User: The target is the ATPase component of a bacterial ABC-type nitrate/sulfonate/bicarbonate transport system.

Target sequence: MSPVTLHLKRLSNELIQPFDLSIGPGEICCISGQSGSGKSRLLRAVADLEPHSGEVSLDGLEQQQLPAHLWRQRVRLVPAESQWWSERVGDHFPAEFNGEGLETLGLPVEAQEWDVMRLSSGEKQRLGLLRALAFPLQVLLLDEPCANLDPETTLRMEAMLLDRIQTEGWPVLWVAHDAAQMQRVADYRFQIRHEQLVEVTDERD

Starting minibinder: MSRKEKMLEEIMKRLGQLAEESSKDNDPKVKEFRDSLKLIMTTLVEILMEKPGIEEVDEEDLRKMSEILDEVYEPYKNR

Modelled complex:
Amino acid sequence: MSPVTLHLKRLSNELIQPFDLSIGPGEICCISGQSGSGKSRLLRAVADLEPHSGEVSLDGLEQQQLPAHLWRQRVRLVPAESQWWSERVGDHFPAEFNGEGLETLGLPVEAQEWDVMRLSSGEKQRLGLLRALAFPLQVLLLDEPCANLDPETTLRMEAMLLDRIQTEGWPVLWVAHDAAQMQRVADYRFQIRHEQLVEVTDERD
Amino acid sequence: MSRKEKMLEEIMKRLGQLAEESSKDNDPKVKEFRDSLKLIMTTLVEILMEKPGIEEVDEEDLRKMSEILDEVYEPYKNR
């Protein structure tokens, strides 16, 4: 799919006042805020999973112009906690999945044959990300994608994501809580405060 | 069985039937159909597990999922 800009125009829901945001190809916008401030609900609204007001579009393609499942084939949410519908890990990946990313994230090719019930939280997080990236997409929405990973694995996942985002040209909305992570990955940083999305300006430079 | 439980059971039954009907066909359109089903299944379980239980799931969301399955199936059936 061709690179696009994600446009949010006067986007709002019951937790967040209307705001405008545009994220261009390969750009990463990080969002932080207190627990319960609406970070995850914001991502779900962009993925057409929750009620919202305002407009969401990919250049000229508006969210309401597509059935929701076609929208989500383009706009991919990786939620904070992955859920699984089959006992076999491999069942969740495309039929022609070649194992890309498994070794990079410290997983063997055999992970596709693993029983989901036996996965650790860190394995679920890595495999949940990889299955989301294994299908074609245009926009990536990440909800704390490294929350269950040790620091070394976090850096490996960040590096892989940055390379894929740059190569594919995906606009990214990335919910994170760790200031150091945001410093490493973000092109732009925002915070939800008092029901408003407010840009974080680093004046220390 | 509550109405929402029946709706969910029917959705899961349809997904299984569609996956089985398509399982032996190597046509690229059928493979895309199966991949679409996998994405829908993943989204469905993520929505369901966000709620404390099925009765807390919005019935409209379940209805929309059923309609999405109809929309995904039409092109596959008519290929």
């Amino acid at each position: 799919m061709s690179p696009v800009t994600l446009h949010l125009k006067r986007l709002s829901n019951e937790l967040i006042q209307p705001f405008d945001l545009s994220i261009g190809p390969g750009e990463i916008c990080c969002i932080s805020g207190q627990s319960g401030s609406g970070k995850s609900r914001l991502l779900r609204a962009v993925a057409d999973l929750e009620p919202h007001s305002g407009e969401v579009s990919l250049d000229g393609l508006e969210q309401q112009q597509l059935p929701a499942h076609l929208w989500r084939q383009r706009v991919r949410l990786v939620p904070a906690e992955s859920q699984w519908w089959s006992e076999r890990v491999g069942d969740h990946f495309p039929a022609e999945f070649n194992g890309e990313g498994l070794e990079t994230l410290g997983l063997p090719v055999e992970a596709q044959e693993w029983d989901v019930m036996r996965l650790s939280s860190g394995e679920k997080q890595r495999l949940g990300l990889l299955r989301a990236l294994a299908f074609p997409l245009q926009v990536l929405l990440l909800d704390e994608p490294c929350a269950n990973l040790d620091p070394e694995t976090t850096l490996r996942m960040e590096a892989m994501l940055l390379d894929r985002i740059q190569t594919e040209g995906w606009p990214v909305l990335w919910v994170a809580h760790d200031a150091a992570q945001m410093q490493r990955v973000a092109d732009y940083r925002f915070q939800i405060r008092h029901e408003q999305l407010v840009e974080v300006t680093d004046e220390r430079d | 069985m509550s109405r929402k439980e029946k709706m969910l059971e029917e959705i899961m039954k349809r997904l299984g039937q569609l996956a089985e009907e398509s399982s032996k066909d190597n046509d690229p359109k059928v493979k895309e159909f199966r991949d679409s089903l996998k994405l829908i299944m993943t989204t469905l379980v993520e929505i369901l597990m966000e709620k404390p239980g099925i009765e807390e799931v919005d019935e409209e969301d379940l209805r929309k999922m059923s309609e999405i399955l109809d929309e995904v199936y039409e092109p596959y059936k008519n290929r």

Reply: All structures here, and all verdicts on whether binding rises, falls or holds, are computed rather than measured.

User: What does p.Ser2Thr/p.Ser36Tyr/p.Pro75Leu do to the binder?

Reply: It is expected to enhance affinity and becomes the parent sequence. In helix 2, Ser36 hydrogen-bonds to target Gln73, whereas the larger tyrosine lies against both Gln73 and His69. Leu75 in helix 3 also reaches target His69, which the proline does not, while loop position 2 has no lasting contact either way. Covering His69 plausibly helps, but no single mutation can take the credit.

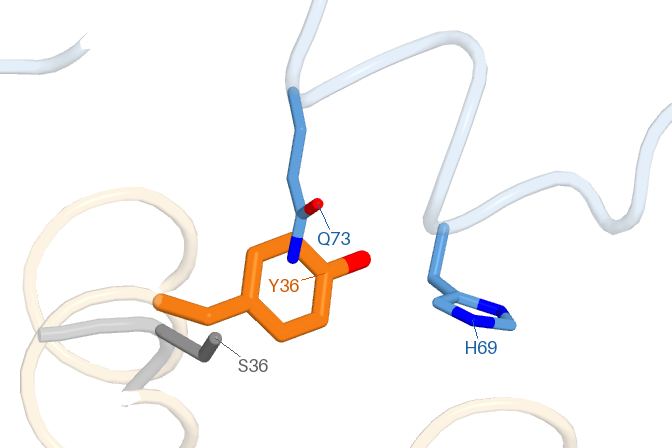
Binder p.Ser36Tyr, with the old side chain gray, the new one orange, and target His69 and Gln73 blue. The close-ups each come from a single predicted structure, whose polar contacts are dashed; the description keeps to bonds found in a majority of the models.

User: How does p.Ile40Asp/p.Leu69Phe fare on that background?

Reply: It ranks lower and is dropped. Ile40 in helix 2 has no stable target contact in the parent sequence, and aspartate only grazes target His69. Binder position 69 in helix 3 stays out of contact, but binder Lys64 loses its salt bridge to target Asp48. The mutations may disturb how the binder's own helices fit together.

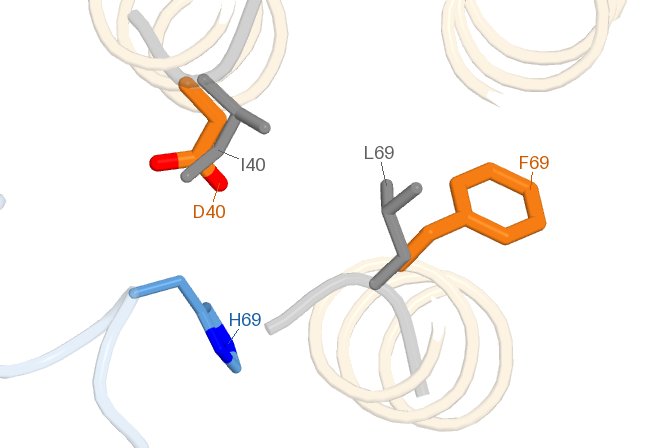
Binder p.Ile40Asp/p.Leu69Phe with target His69.

User: And p.Ile40Asp/p.Glu59Arg?

Reply: This is a poorer predicted binder, so the parent sequence stays. Asp40 again just brushes target His69, and neither residue at position 59 in helix 3 engages the target. Binder Thr43 moves from target Leu49 to Arg72. The shared replacement of a hydrophobic isoleucine with a charge is a suspect, though it is not isolated.

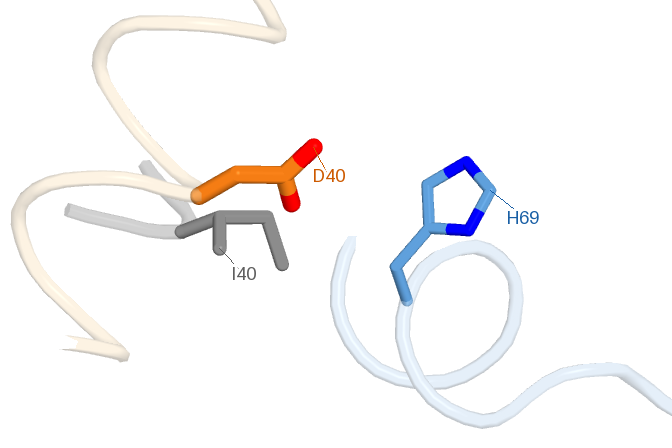
Binder p.Ile40Asp with target His69.

User: What about p.Val45Met/p.Leu75Lys?

Reply: The pair is expected to reduce affinity and is not kept. Val45 in helix 2 nestles against target Gln83 and Trp85, whereas methionine keeps only Trp85. Lys75 gives up the leucine's contact with target His69. Either loss of packing could account for the decline.

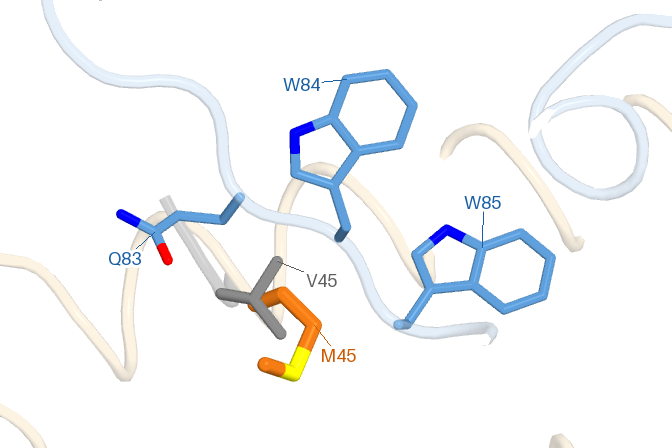
Binder p.Val45Met with target Gln83, Trp84 and Trp85.

User: What happens with p.Lys31Glu/p.Lys38Glu?

Reply: This step is predicted to be severely damaging and is discarded. In helix 2, Lys31 forms a salt bridge with target Glu96, while Lys38 lies along target Trp85 and Asp91 and hydrogen-bonds to the Phe93 backbone. The mutant cannot be placed reliably, so its contacts are unknown. Repulsion between the new glutamates and this acidic patch is a reasonable inference.

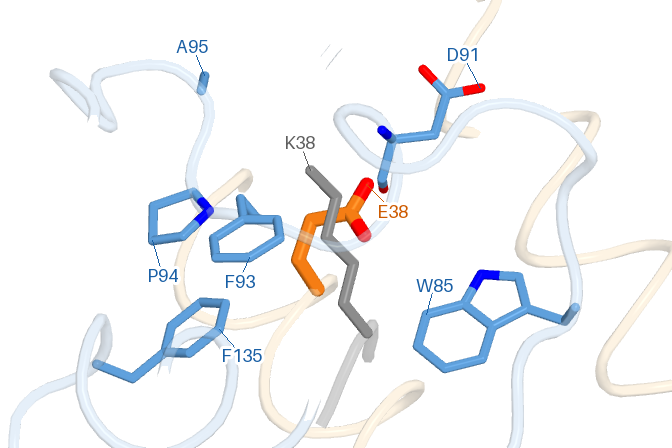
Binder p.Lys38Glu with target residues including Trp85, Asp91 and Phe93.

User: How does p.Val45Asn/p.Leu75Asn compare?

Reply: It ranks lower than the parent sequence, which stands. Asn45 stays against target Trp85 and hydrogen-bonds to the Trp84 backbone but leaves Gln83, and Asn75 loses target His69. The binder also shifts on the target. A new hydrogen bond may not repay the cost of lost packing and of stripping water from an amide.

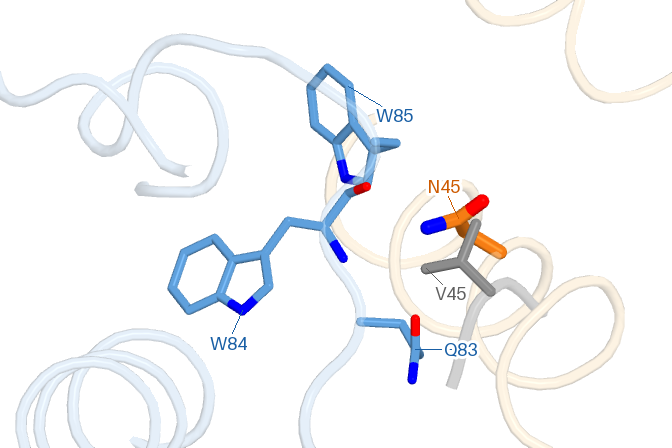
Binder p.Val45Asn with target Gln83, Trp84 and Trp85.

User: What of p.Asp25Thr/p.Ile40Asp/p.Glu59Arg?

Reply: It is a far poorer predicted binder and is set aside. Binder positions 25, in a loop, and 59 have no lasting target contact before or after, and Asp40 only skims target His69. The drop is larger than with p.Ile40Asp/p.Glu59Arg alone, suggesting an added cost from the loop mutation, but the contacts do not explain it.

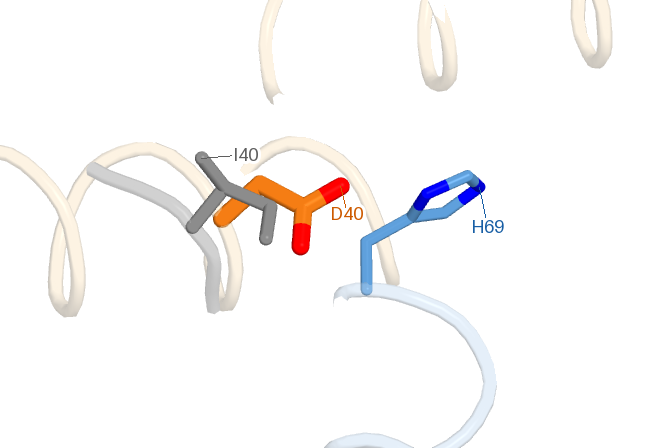
Binder p.Ile40Asp beside target His69.

User: What does p.Leu39Trp/p.Thr42Phe/p.Ile68Trp give?

Reply: It is expected to reduce affinity sharply and is not carried forward. In helix 2 of the parent sequence, Leu39 rests on target Arg76, and Thr42 hydrogen-bonds to target Trp85 and touches Arg131. Ile68 in helix 3 meets target Arg72. No trustworthy arrangement emerges for the mutant. The bulky rings probably crowd the interface, and phenylalanine lacks threonine's hydroxyl.

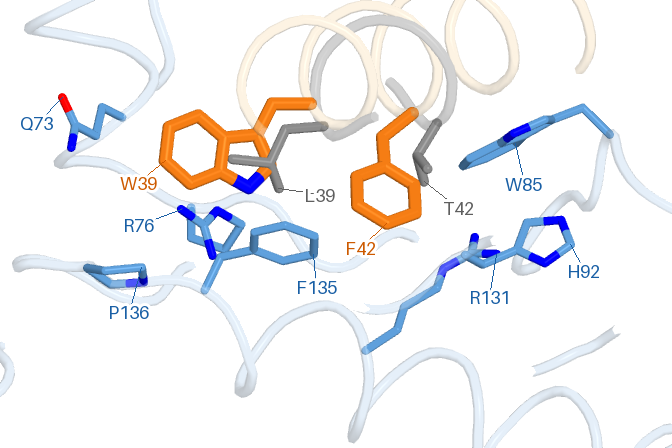
Binder p.Leu39Trp/p.Thr42Phe with target residues including Arg76, Trp85, Arg131 and Phe135.

User: And p.Val45Asp/p.Glu46His/p.Lys64Glu?

Reply: It ranks far lower, leaving the parent sequence in place. Glu46 in helix 2 pairs with target Arg131 and contacts Pro79, Ser82 and Gln83, whereas histidine meets only Leu49. Asp45 takes over the Arg131 salt bridge but abandons target Trp85. In helix 3, Glu64 trades the lysine's salt bridge with target Asp48 for a hydrogen bond to His69. The binder shifts and its Thr42 loses the bond to target Trp85, so the rearranged charges seem to pull it out of register.

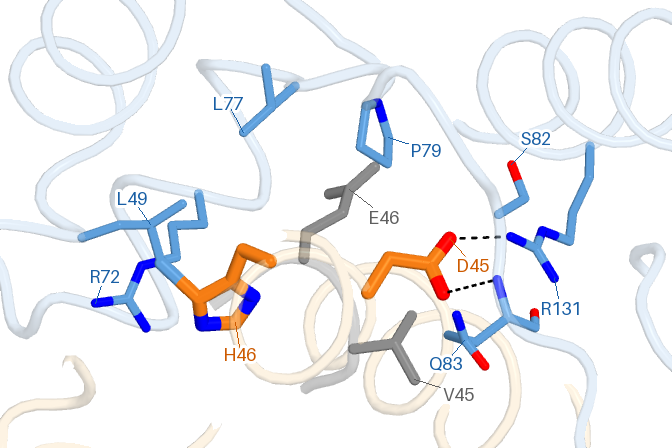
Binder p.Val45Asp/p.Glu46His, with the old binder overlaid on the new pose, and target residues including Leu49, Gln83 and Arg131.

User: How about p.Ile47Met/p.Met49His/p.Ile68Asp?

Reply: This step is predicted to be advantageous and supplies the new parent sequence. Where Ile68 leans on target Arg72, aspartate hydrogen-bonds to the backbone of target Ala68 and His69. These begin a helix, where exposed amide groups typically suit a carboxylate. In helix 2, His49 keeps the methionine's contact with target Gln83 and adds hydrogen bonds to it and Glu81, while Met47 holds target Leu49 more loosely than isoleucine does. The polar gains may be responsible.

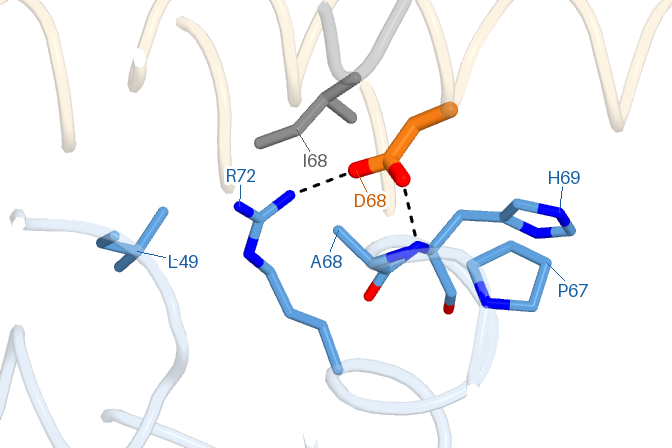
Binder p.Ile68Asp with target Leu49, Pro67, Ala68, His69 and Arg72.

User: What follows from p.Met47Ile/p.Asp68Ile?

Reply: This partial reversal is expected to reduce affinity and is not adopted. Ile47 regains packing against target Leu49, and Ile68 touches target Ala68 and His69 but cannot hydrogen-bond to their backbone. Because binder His49 remains, Met47 and Asp68 as a pair appear to contribute, most plausibly through those backbone bonds.

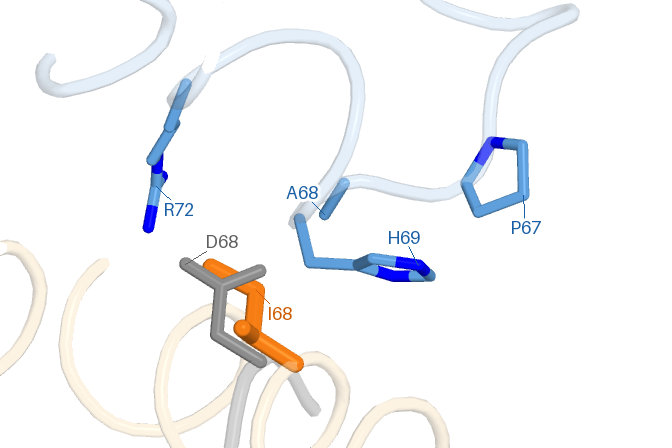
Binder p.Asp68Ile with target Pro67, Ala68, His69 and Arg72.

User: And p.Met47Glu/p.Asp68Ile/p.Glu71Ser?

Reply: The result is a poorer predicted binder and is dropped. Glu47 rests against target Leu49, but Ile68 again forfeits the backbone bonds, and Ser71 in helix 3 loses the glutamate's contact with target Pro67. Binder Lys64 also loses its salt bridge to target Asp48. This fits a preference for Asp68 without proving it.

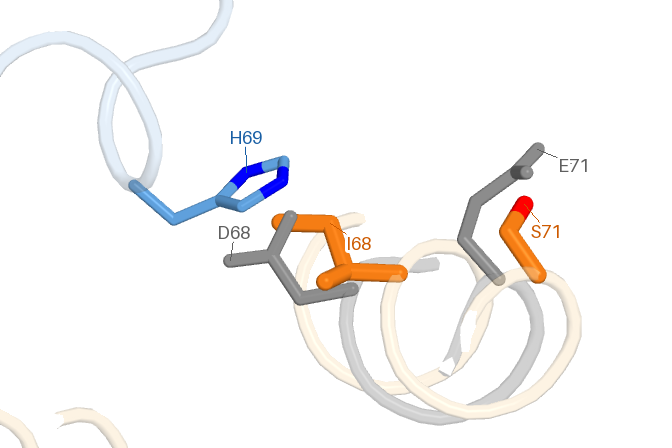
Binder p.Asp68Ile/p.Glu71Ser, with the old binder overlaid on the new pose, and target His69.

User: What is the effect of p.Lys38Tyr/p.Leu39Asp?

Reply: It is predicted to be highly damaging, so the parent sequence is retained. Binder Lys38 contacts target Trp85, Asp91 and the Phe93 backbone, and binder Leu39 lies against target Arg76. The mutant has no dependable placement. Removing a positive charge beside target Asp91, or putting a carboxylate where leucine packs, could each be costly.

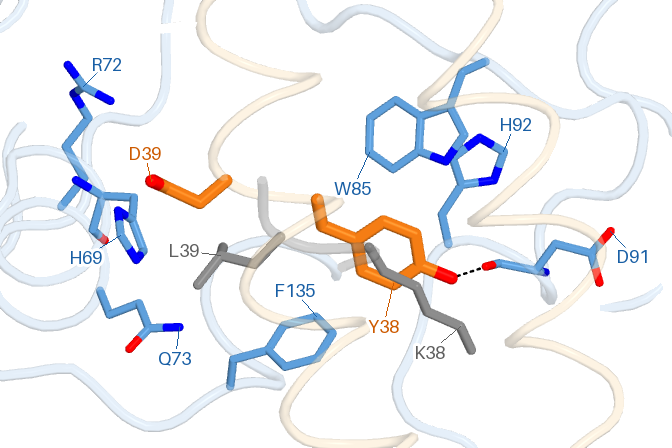
Binder p.Lys38Tyr/p.Leu39Asp with target residues including Gln73, Trp85, Asp91 and Phe135.

User: Where does p.Asp35His/p.Met47Arg/p.Lys64Ala land?

Reply: It ranks much lower and is discarded. In helix 2, His35 keeps the aspartate's packing with target Pro94 and Phe135 but exchanges a hydrogen bond to the Ala95 backbone for one to Glu96. Arg47 gains a bond to the backbone of target Leu49, while Ala64 loses the salt bridge to target Asp48 and contact with Ala68. Those losses may matter, though the contacts do not clearly explain so large a drop.

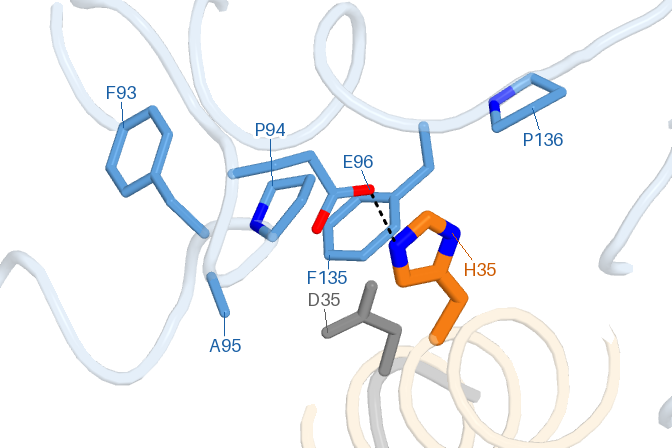
Binder p.Asp35His with target residues including Pro94, Ala95, Glu96 and Phe135.

User: What does p.Thr43Asp/p.Glu50Tyr do?

Reply: It is expected to enhance affinity and becomes the parent sequence. Both sites lie in helix 2. Thr43 merely touches target Arg72, whereas aspartate forms a salt bridge with it and contacts His69. Tyr50 gives up the glutamate's salt bridge to target Arg44 but lies against both Arg44 and Pro79. Binder Tyr36 lets go of target His69, so the new charge pair and aromatic packing presumably outweigh the losses.

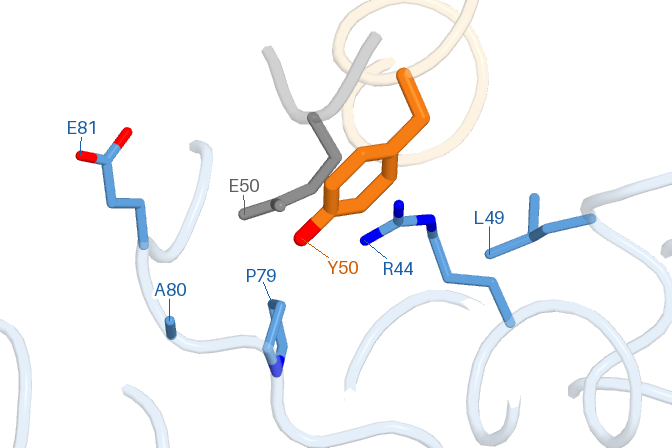
Binder p.Glu50Tyr with target Arg44, Leu49, Pro79, Ala80 and Glu81.

User: Which design is best overall?

Reply: That last one, a far better predicted binder than the start, with a confidently modelled interface. It carries p.Ser2Thr/p.Ser36Tyr/p.Thr43Asp/p.Ile47Met/p.Met49His/p.Glu50Tyr/p.Ile68Asp/p.Pro75Leu.

Final sequence: MTRKEKMLEEIMKRLGQLAEESSKDNDPKVKEFRDYLKLIMTDLVEMLHYKPGIEEVDEEDLRKMSEDLDEVYELYKNR

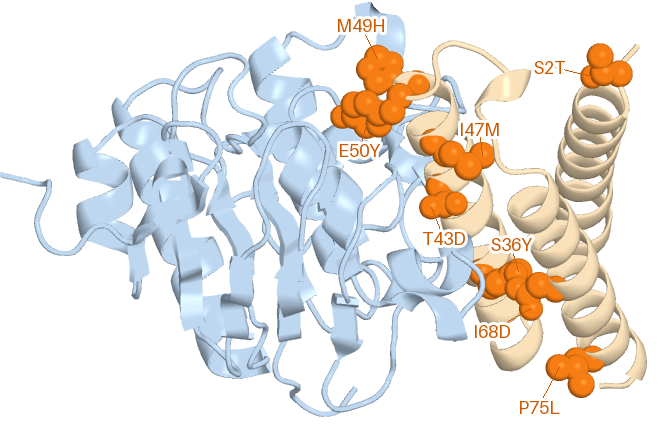
The final complex, with the target pale blue, the binder pale orange and side chains that differ from the start as orange spheres.

User: So what does this target want from a binder?

Reply: The predictions favor an interface carried by helix 2, though grouped mutations leave individual preferences as inferences. They favor keeping binder Lys31 and Lys38 by target Glu96 and Asp91, binder Asp35 at the target's Ala95 backbone, and binder Glu46 paired with target Arg131. Around target Trp85 and Phe135, they favor hydrophobic Leu39 and Val45 and the small hydroxyl-bearing Thr42 on the binder.

The favored additions are carboxylates at binder positions 43 and 68, facing target Arg72 and His69, tyrosines at 36 and 50 to cover target Gln73, Arg44 and Pro79, and a hydrogen-bonding histidine at 49 by target Gln83.

They disfavor combinations that reverse the binder's interface lysines, crowd positions 39, 42 and 68 with aromatics, replace Val45, or put aspartate at 39 or 40.